# Fitting a helical minibinder to a VapC family toxin

A tryptophan sits on one of the helices of this target, surrounded by arginines, lysines and acidic side chains that give the site a strongly charged character. The protein is a type II toxin-antitoxin system VapC family toxin from Acidobacteriota, or possibly one domain of it.

Target sequence: MKYLLDTCTISEVTKNSPDRNVVSWYESREETRLYLSVITVGEIERGIYGLPRSRKRTRLEKWFYDEVIPGFHGRILDIGLRTMATWAKLAIDLRKMGIVRPSFDSLLEATSIEHNLILATRNVRNFQQSAATIFNPWDR

Starting binder: MRERLEREVEALMATREALWAERARLEAAGDPADEDRLEELRRQFREIRRDFHRVYRELFAIDDAENQ

Predicted complex (target, then binder):
């Protein structure tokens, strides 16, 4: 089983009281089975840069650049031509169904479809009627 | 306590890099005799990721307490 992690999933471990199911699930996965999108990287960076200068911000930067980025070496997926082709078909299918899906969500969804990955997210409702397999690690 | 935890992060990073280098060598060699070692490396990488999470949660807690 190979997974694409969204921002909420990878960020959960930084919380004061992280969800035990998420932590247990994440820690039990073989690292070669876990993927990120450059979208998720950008979202985390944006969140960190949006914090005022503080010890918390510095610690999050160290966590992200010392553990996360190197830990996903070779498994941080770009948005390329094939991704955009997949996304274009997805966007038309969603329009025909009358579904409005934010661009970052539909790009993440297209990345999952392109690479045959399970999308790990808390926000299952954001991906209703998806052709991607959706998994919520908060669920028991 | 913070300094010990920060040194532990550095040690985890160094151990992880050594294990990555070993995995890369074994995978490049492609020797079936190395399969038991490759399986042990998978276990060691899971332990390192668990240790990173523990150490960073402790560091976040110390940083939060000092901001009080």
């Amino acid at each position: 089983m190979k997974y694409l992690l969204d921002t909420c999933t990878i960020s959960e471990v930084t919380k004061n009281s992280p969800d035990r199911n998420v932590v247990s699930w994440y820690e039990s996965r073989e690292e070669t089975r876990l993927y990120l999108s450059v979208i998720t990287v950008g979202e985390i960076e944006r969140g960190i840069y949006g914090l005022p200068r503080s010890r918390k911000r510095t610690r999050l930067e160290k966590w992200f650049y010392d553990e996360v980025i190197p830990g996903f070496h070779g498994r941080i997926l770009d948005i390329g031509l094939r991704t955009m082709a997949t996304w274009a078909k997805l966007a038309i299918d969603l329009r025909k169904m009358g579904i409005v899906r934010p661009s970052f969500d539909s790009l993440l969804e297209a990345t999952s479809i392109e690479h045959n990955l399970i999308l790990a997210t808390r926000n299952v409702r954001n991906f209703q009627q998806s052709a991607a397999t959706i998994f919520n690690p908060w669920d028991r | 306590m913070r300094e010990r935890l920060e040194r532990e992060v550095e040690a985890l990073m160094a151990t992880r890099e050594a294990l990555w280098a070993e995995r890369a060598r074994l995978e490049a060699a492609g020797d079936p005799a190395d399969e038991d070692r490759l399986e042990e490396l998978r276990r060691q990488f899971r332990e390192i990721r668990r240790d990173f999470h523990r150490v960073y949660r402790e560091l976040f807690a110390i940083d939060d307490a000092e901001n009080q």

The binder has 68 residues and meets the target with two helices. On the second helix, Tyr56 and Phe60 rest against that tryptophan, the target's Trp63. Every structure and binding effect here comes from computational prediction, so each is a presumably sensible guess and none is a measurement.

Each round makes a mutation in the binder and compares it with the running best, which is initially the starting design.

## Round 1: H53I

H53I is expected to give a stronger binder, and it becomes the running best. On the second helix, His53 lies against the target's Val13, Tyr26 and Glu27 and hydrogen-bonds to Glu27. Isoleucine gives up the bond but keeps the same neighbours. A nonpolar side chain probably suits the valine and the tyrosine ring well enough to outweigh that loss.

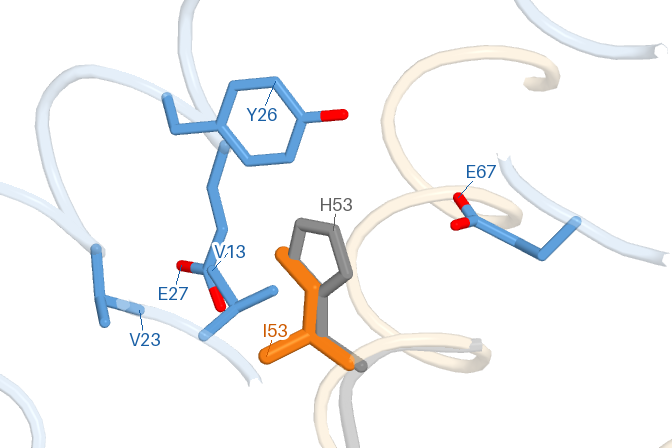
H53I near the target's Val13, Tyr26 and Glu27, with the old side chain in gray, the new one in orange and target residues in blue. The close-ups each come from a single predicted structure, whose polar contacts are dashed; some don't hold up in repeat predictions, and the text doesn't count them.

## Round 2: L59K

L59K is predicted to be very harmful and is dropped. The binder's Leu59, on the second helix, leans on the target's Arg59. With lysine, the model finds no reliable placement for the binder, so there are no new contacts to interpret. Replacing a nonpolar contact with a positive charge beside arginine is a plausible cause.

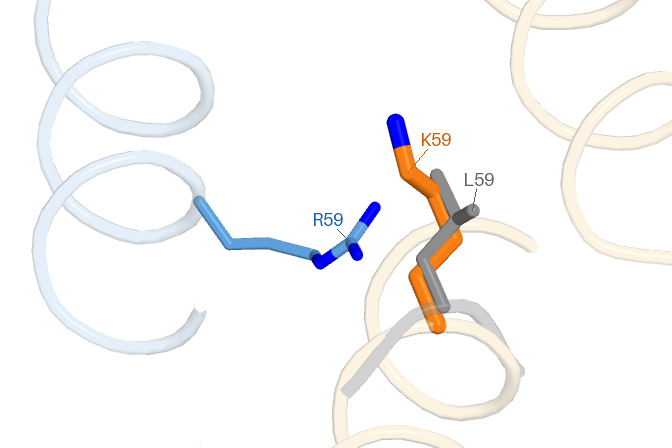
L59K beside the target's Arg59.

## Round 3: E66D

E66D ranks about level with the running best and is not adopted. Near the binder's C-terminus, Glu66 forms a salt bridge with the target's Arg55. The shorter aspartate only grazes that arginine, while the binder's Glu6 settles against the target's Arg59. A close salt bridge at position 66 seems dispensable, at least while the negative charge remains.

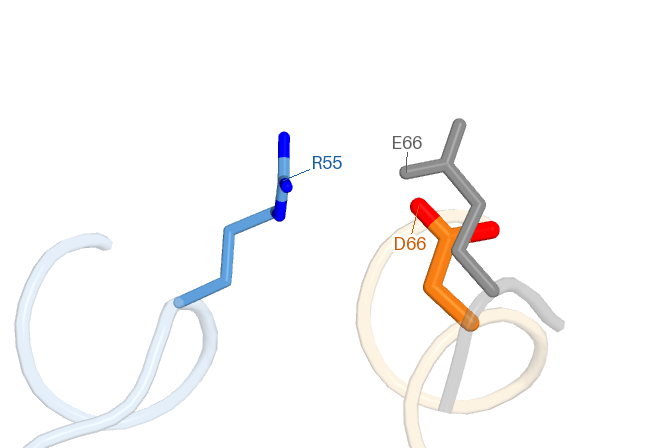
E66D beside the target's Arg55.

## Round 4: F45H

F45H brings a large predicted loss, so Phe45 stays. Both rings lie against the target's Glu31 from the second helix. With histidine, however, the binder's Trp20 leaves the target's Pro70 and Gly71 and leans on Glu31, and the binder's Arg23 gains a salt bridge with the target's Glu30. The more polar ring may unsettle the packing around Trp20.

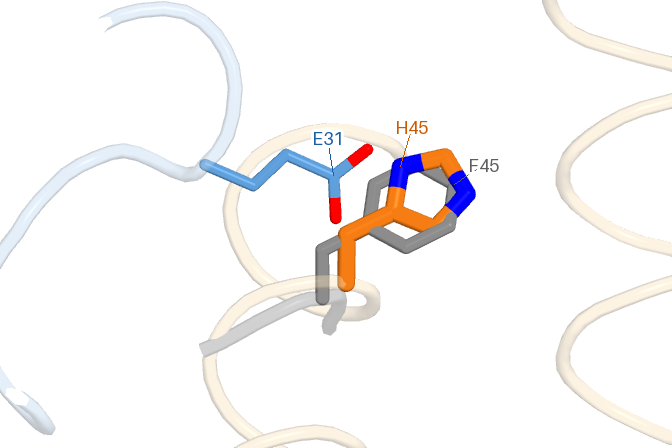
F45H next to the target's Glu31.

## Round 5: A18S

A18S is predicted to be harmless but no improvement, and is set aside. Position 18, on the first helix, makes no lasting contact with the target as either alanine or serine, which probably explains why the added hydroxyl matters so little.

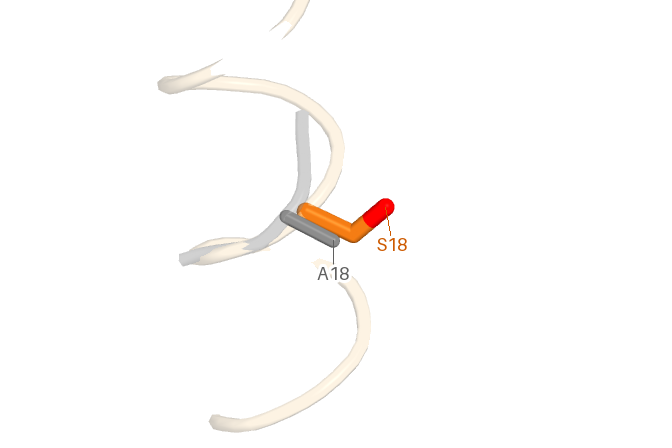
A18S, with no target residue close enough to be drawn.

## Round 6: E66V

E66V is expected to hurt and is not kept. Valine loses the salt bridge with the target's Arg55 and finds no other partner. Since aspartate is tolerated with hardly any contact, the likely difference is charge: either acid can attract the arginine from a distance, whereas valine cannot.

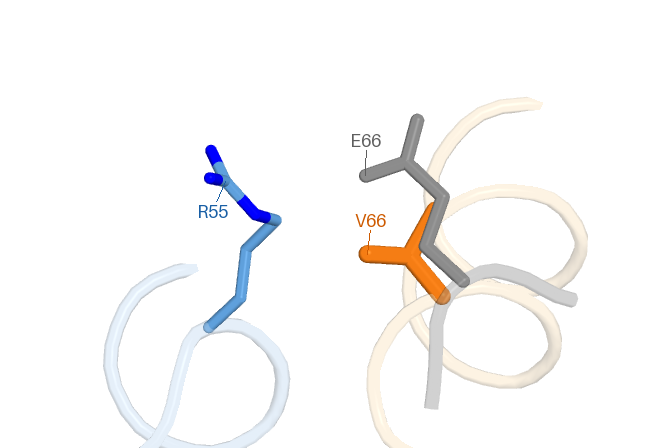
E66V near the target's Arg55.

## Round 7: M13L

M13L is a predicted gain and joins Ile53 in the running best. On the first helix, leucine rests against the target's Asp66, as methionine does. Elsewhere, the binder's Glu6 and Arg16 settle against the target's Arg59 and Glu67, respectively, and its Asp64 gains a salt bridge with the target's Lys56. The binder's Tyr56 loses its packing against the target's Lys62. The less flexible leucine may seat the helices better overall.

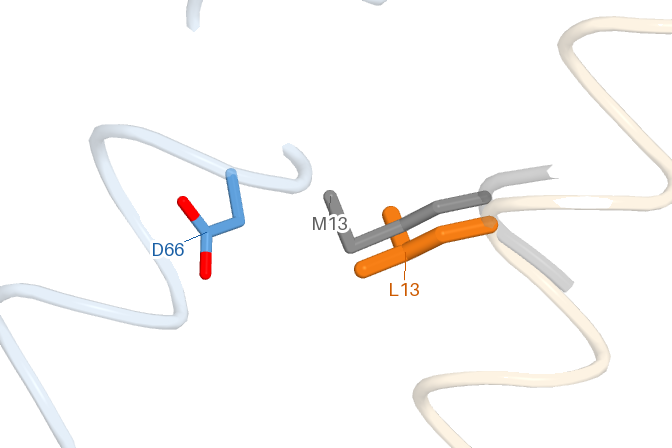
M13L against the target's Asp66.

## Round 8: E39R

E39R is expected to make little difference, and the running best keeps Glu39. Neither side chain at this second-helix position holds a contact with the target, so even a charge reversal appears to go unnoticed.

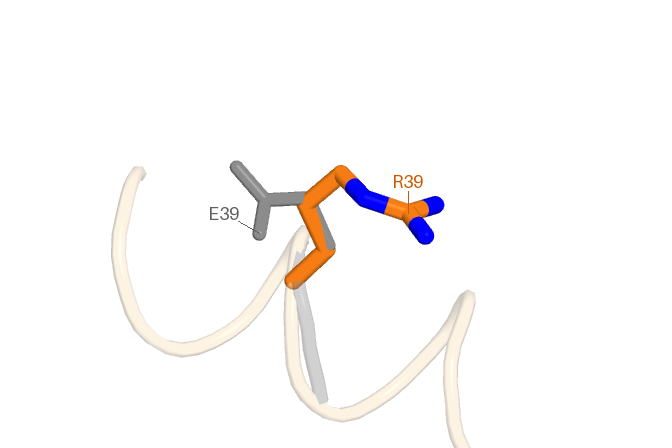
E39R, with no target residue near enough to appear.

## Round 9: L13A

L13A is expected to give a weaker binder, so leucine remains. Alanine loses the contact with the target's Asp66, and the binder's Arg16 no longer rests against the target's Glu67. A lone methyl group is probably too short to fill the gap between the chains.

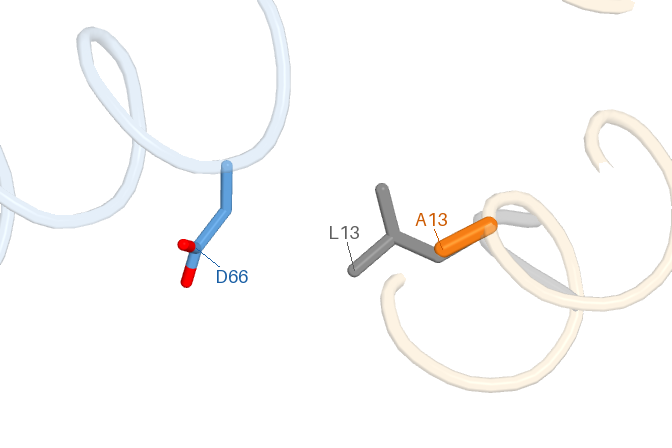
L13A near the target's Asp66.

## Round 10: R23L

R23L ranks far worse and is discarded. From the first helix, Arg23 makes a salt bridge with the target's Glu31, while leucine forms no stable contact. Farther along that helix, Glu6 and Arg16 lose their packing against the target's Arg59 and Glu67. The salt bridge may therefore help hold the whole helix in position.

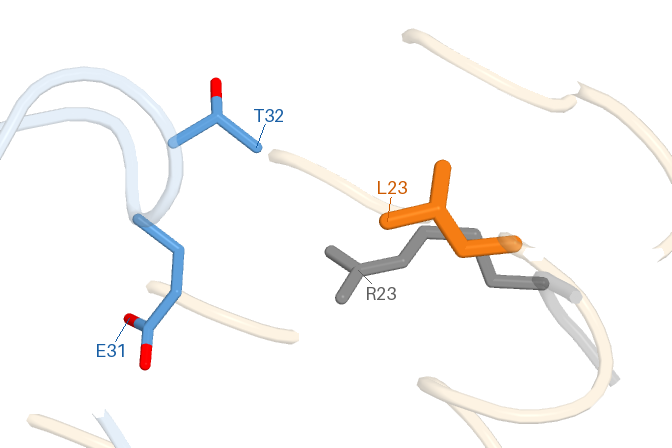
R23L near the target's Glu31 and Thr32.

## Round 11: D64E

D64E leaves predicted binding about the same and is not carried forward. Late in the second helix, Asp64 hydrogen-bonds to Asn16 in a target loop and forms a salt bridge with the target's Lys56. The longer glutamate keeps only the salt bridge, which suggests that the hydrogen bond contributes little.

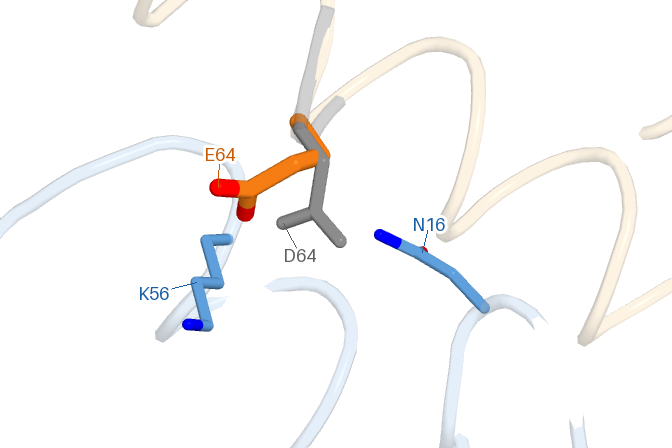
D64E with the target's Asn16 and Lys56.

## Round 12: R50E

R50E is predicted to be harmful, and Arg50 is retained. This second-helix arginine lies along the target's Glu27. Glutamate still touches that residue but puts two negative charges side by side, and the binder's Arg46 loses contact with the target's Ser28. Repulsion is the likely reason for the loss.

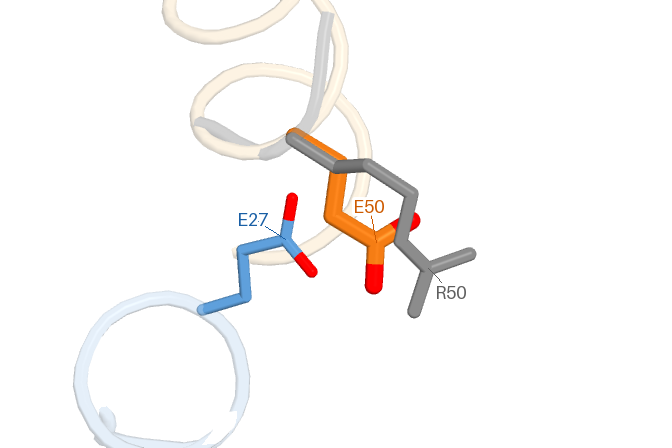
R50E beside the target's Glu27.

## Round 13: R57K

R57K is expected neither to help nor to hurt, so the running best is unchanged. Arg57, on the second helix, rests against Pro18 in a target loop, and lysine does the same. Both offer a flexible hydrocarbon stem with a positive tip, so arginine's particular head group seems unnecessary.

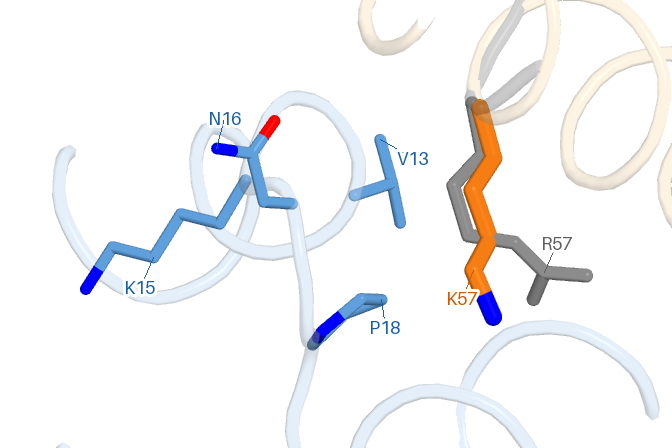
R57K near the target's Val13, Lys15, Asn16 and Pro18.

## Round 14: R57Y

R57Y ranks worse and is left behind. Tyrosine also reaches the target's Pro18, but the binder loses the hydrogen bond from Asp64 to the target's Asn16 and the contact of Arg46 with the target's Ser28. Given that lysine is tolerated, the stiff ring may fit poorly beside this loop, or the positive charge may matter.

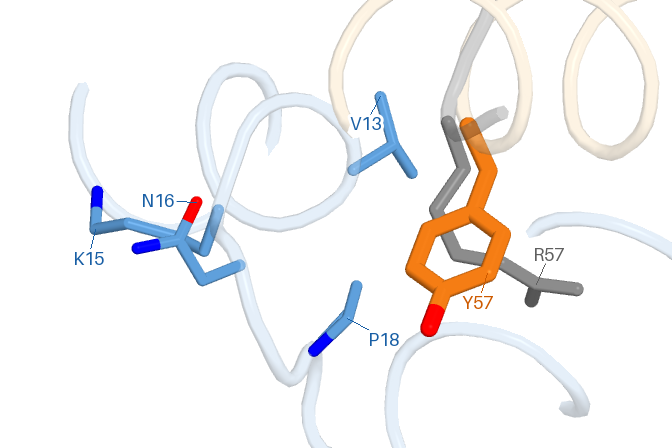
R57Y near the target's Val13, Lys15, Asn16 and Pro18.

## Round 15: W20L

W20L is expected to give a much weaker binder, so Trp20 stays. This first-helix tryptophan hydrogen-bonds to the target's Glu31 and covers its Pro70 and Gly71. Leucine merely brushes Glu31, and the binder's Arg16 loses its packing against the target's Glu67. Tryptophan probably suits the spot because it combines a broad, flat surface with a ring NH that donates a hydrogen bond. Leucine has neither.

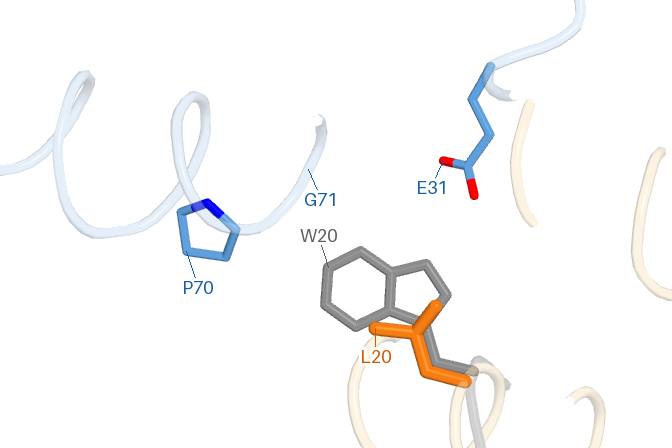
W20L with the target's Glu31, Pro70 and Gly71.

## Round 16: F45L

F45L is predicted to be harmless, though without an advantage, and is not adopted. Leucine makes only faint contact with the target's Glu31, and the binder's Trp20 leans on that glutamate while keeping its other contacts. Taken with the histidine result, this suggests that nonpolar character matters more at position 45 than an aromatic ring.

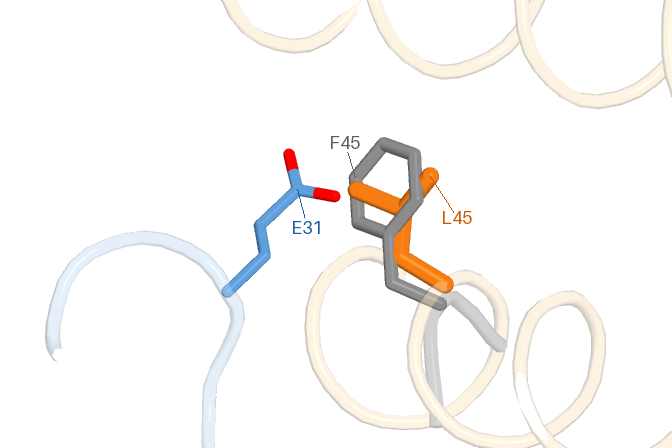
F45L next to the target's Glu31.

## Round 17: L13F

L13F is a predicted loss, and the running best keeps Leu13. Phenylalanine touches both Asp66 and Glu67 of the target. The binder's Arg16 trades packing against Glu67 for a salt bridge with it, its Asp63 reaches the target's Lys56, and its Glu6 loses packing against the target's Arg59. The new contacts do not explain the decline, but the ring may be too bulky. With alanine also worse, a medium size looks favored.

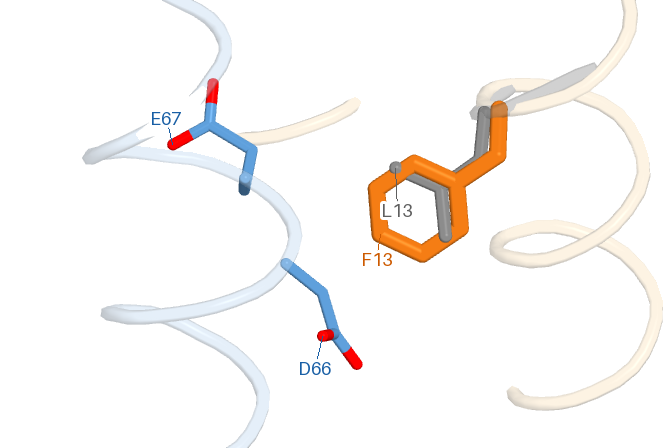
L13F against the target's Asp66 and Glu67.

## Round 18: L59S

L59S is expected to hurt badly and is rejected. Serine still touches the target's Arg59, but the binder's Glu6 loses its packing against that arginine. Serine is uncharged, so repulsion cannot account for both this result and that of lysine. More likely, position 59 needs leucine's nonpolar bulk, whether to cover the arginine's stem or to support the binder's own helices.

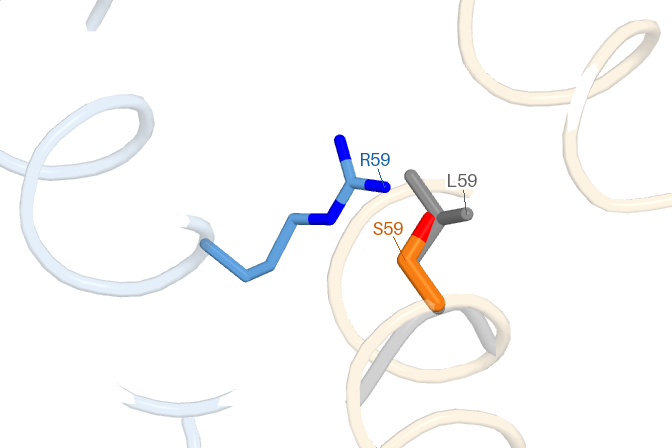
L59S beside the target's Arg59.

## Round 19: F52L

F52L ranks about the same, so Phe52 remains. Either side chain lies against the target's Glu67 from the second helix. With leucine, the binder's Leu13 also reaches Glu67 and its Arg16 forms a salt bridge with it. These neighbours may make up for the smaller side chain.

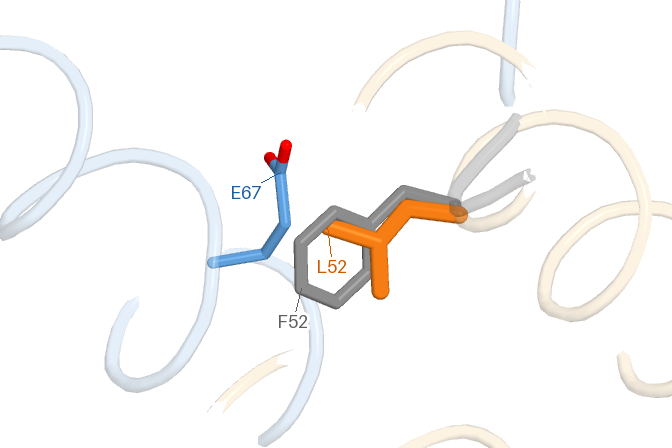
F52L against the target's Glu67.

## The resulting design

The best design overall carries H53I and M13L. It ranks far better than the starting binder, and its interface is predicted with confidence.

Final binder: MRERLEREVEALLATREALWAERARLEAAGDPADEDRLEELRRQFREIRRDFIRVYRELFAIDDAENQ

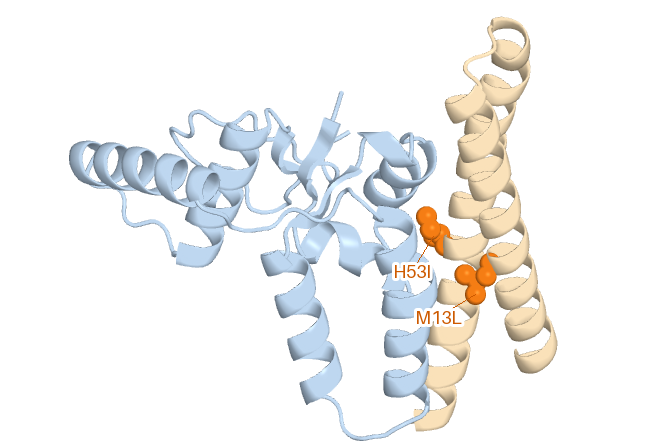
The whole final complex, with the target in pale blue, the binder in pale orange and the side chains that differ from the start as orange spheres.

## What this target wants from a binder

The predictions favor a binder that addresses the target's Glu31 with a hydrogen bond from Trp20 and a salt bridge from Arg23, with the tryptophan also covering the target's Pro70 and Gly71. Leucine at either position brings a large predicted loss.

Although the site is highly charged, nonpolar side chains are favored at several binder positions. These are isoleucine at 53 against the target's Val13 and Tyr26, leucine at 59 against its Arg59, and a medium-sized leucine at 13 against its Asp66. Phenylalanine and leucine serve about equally at 45 and 52. The binder's Tyr56 and Phe60 cover the target's Trp63, and its Arg16 and Arg49 hydrogen-bond to the target's backbone, but their importance is untested.

Among the binder's other charged positions, the predictions favor an acid at 66 near the target's Arg55, arginine at 50 beside its Glu27, and arginine or lysine at 57 by its Pro18. Either acid serves at 64, and positions 18 and 39 tolerate the changes tried. The substitutions to avoid, as predicted, are polar residues at 45 and 59, very small or bulky ones at 13, an acid at 50, tyrosine at 57 and valine at 66.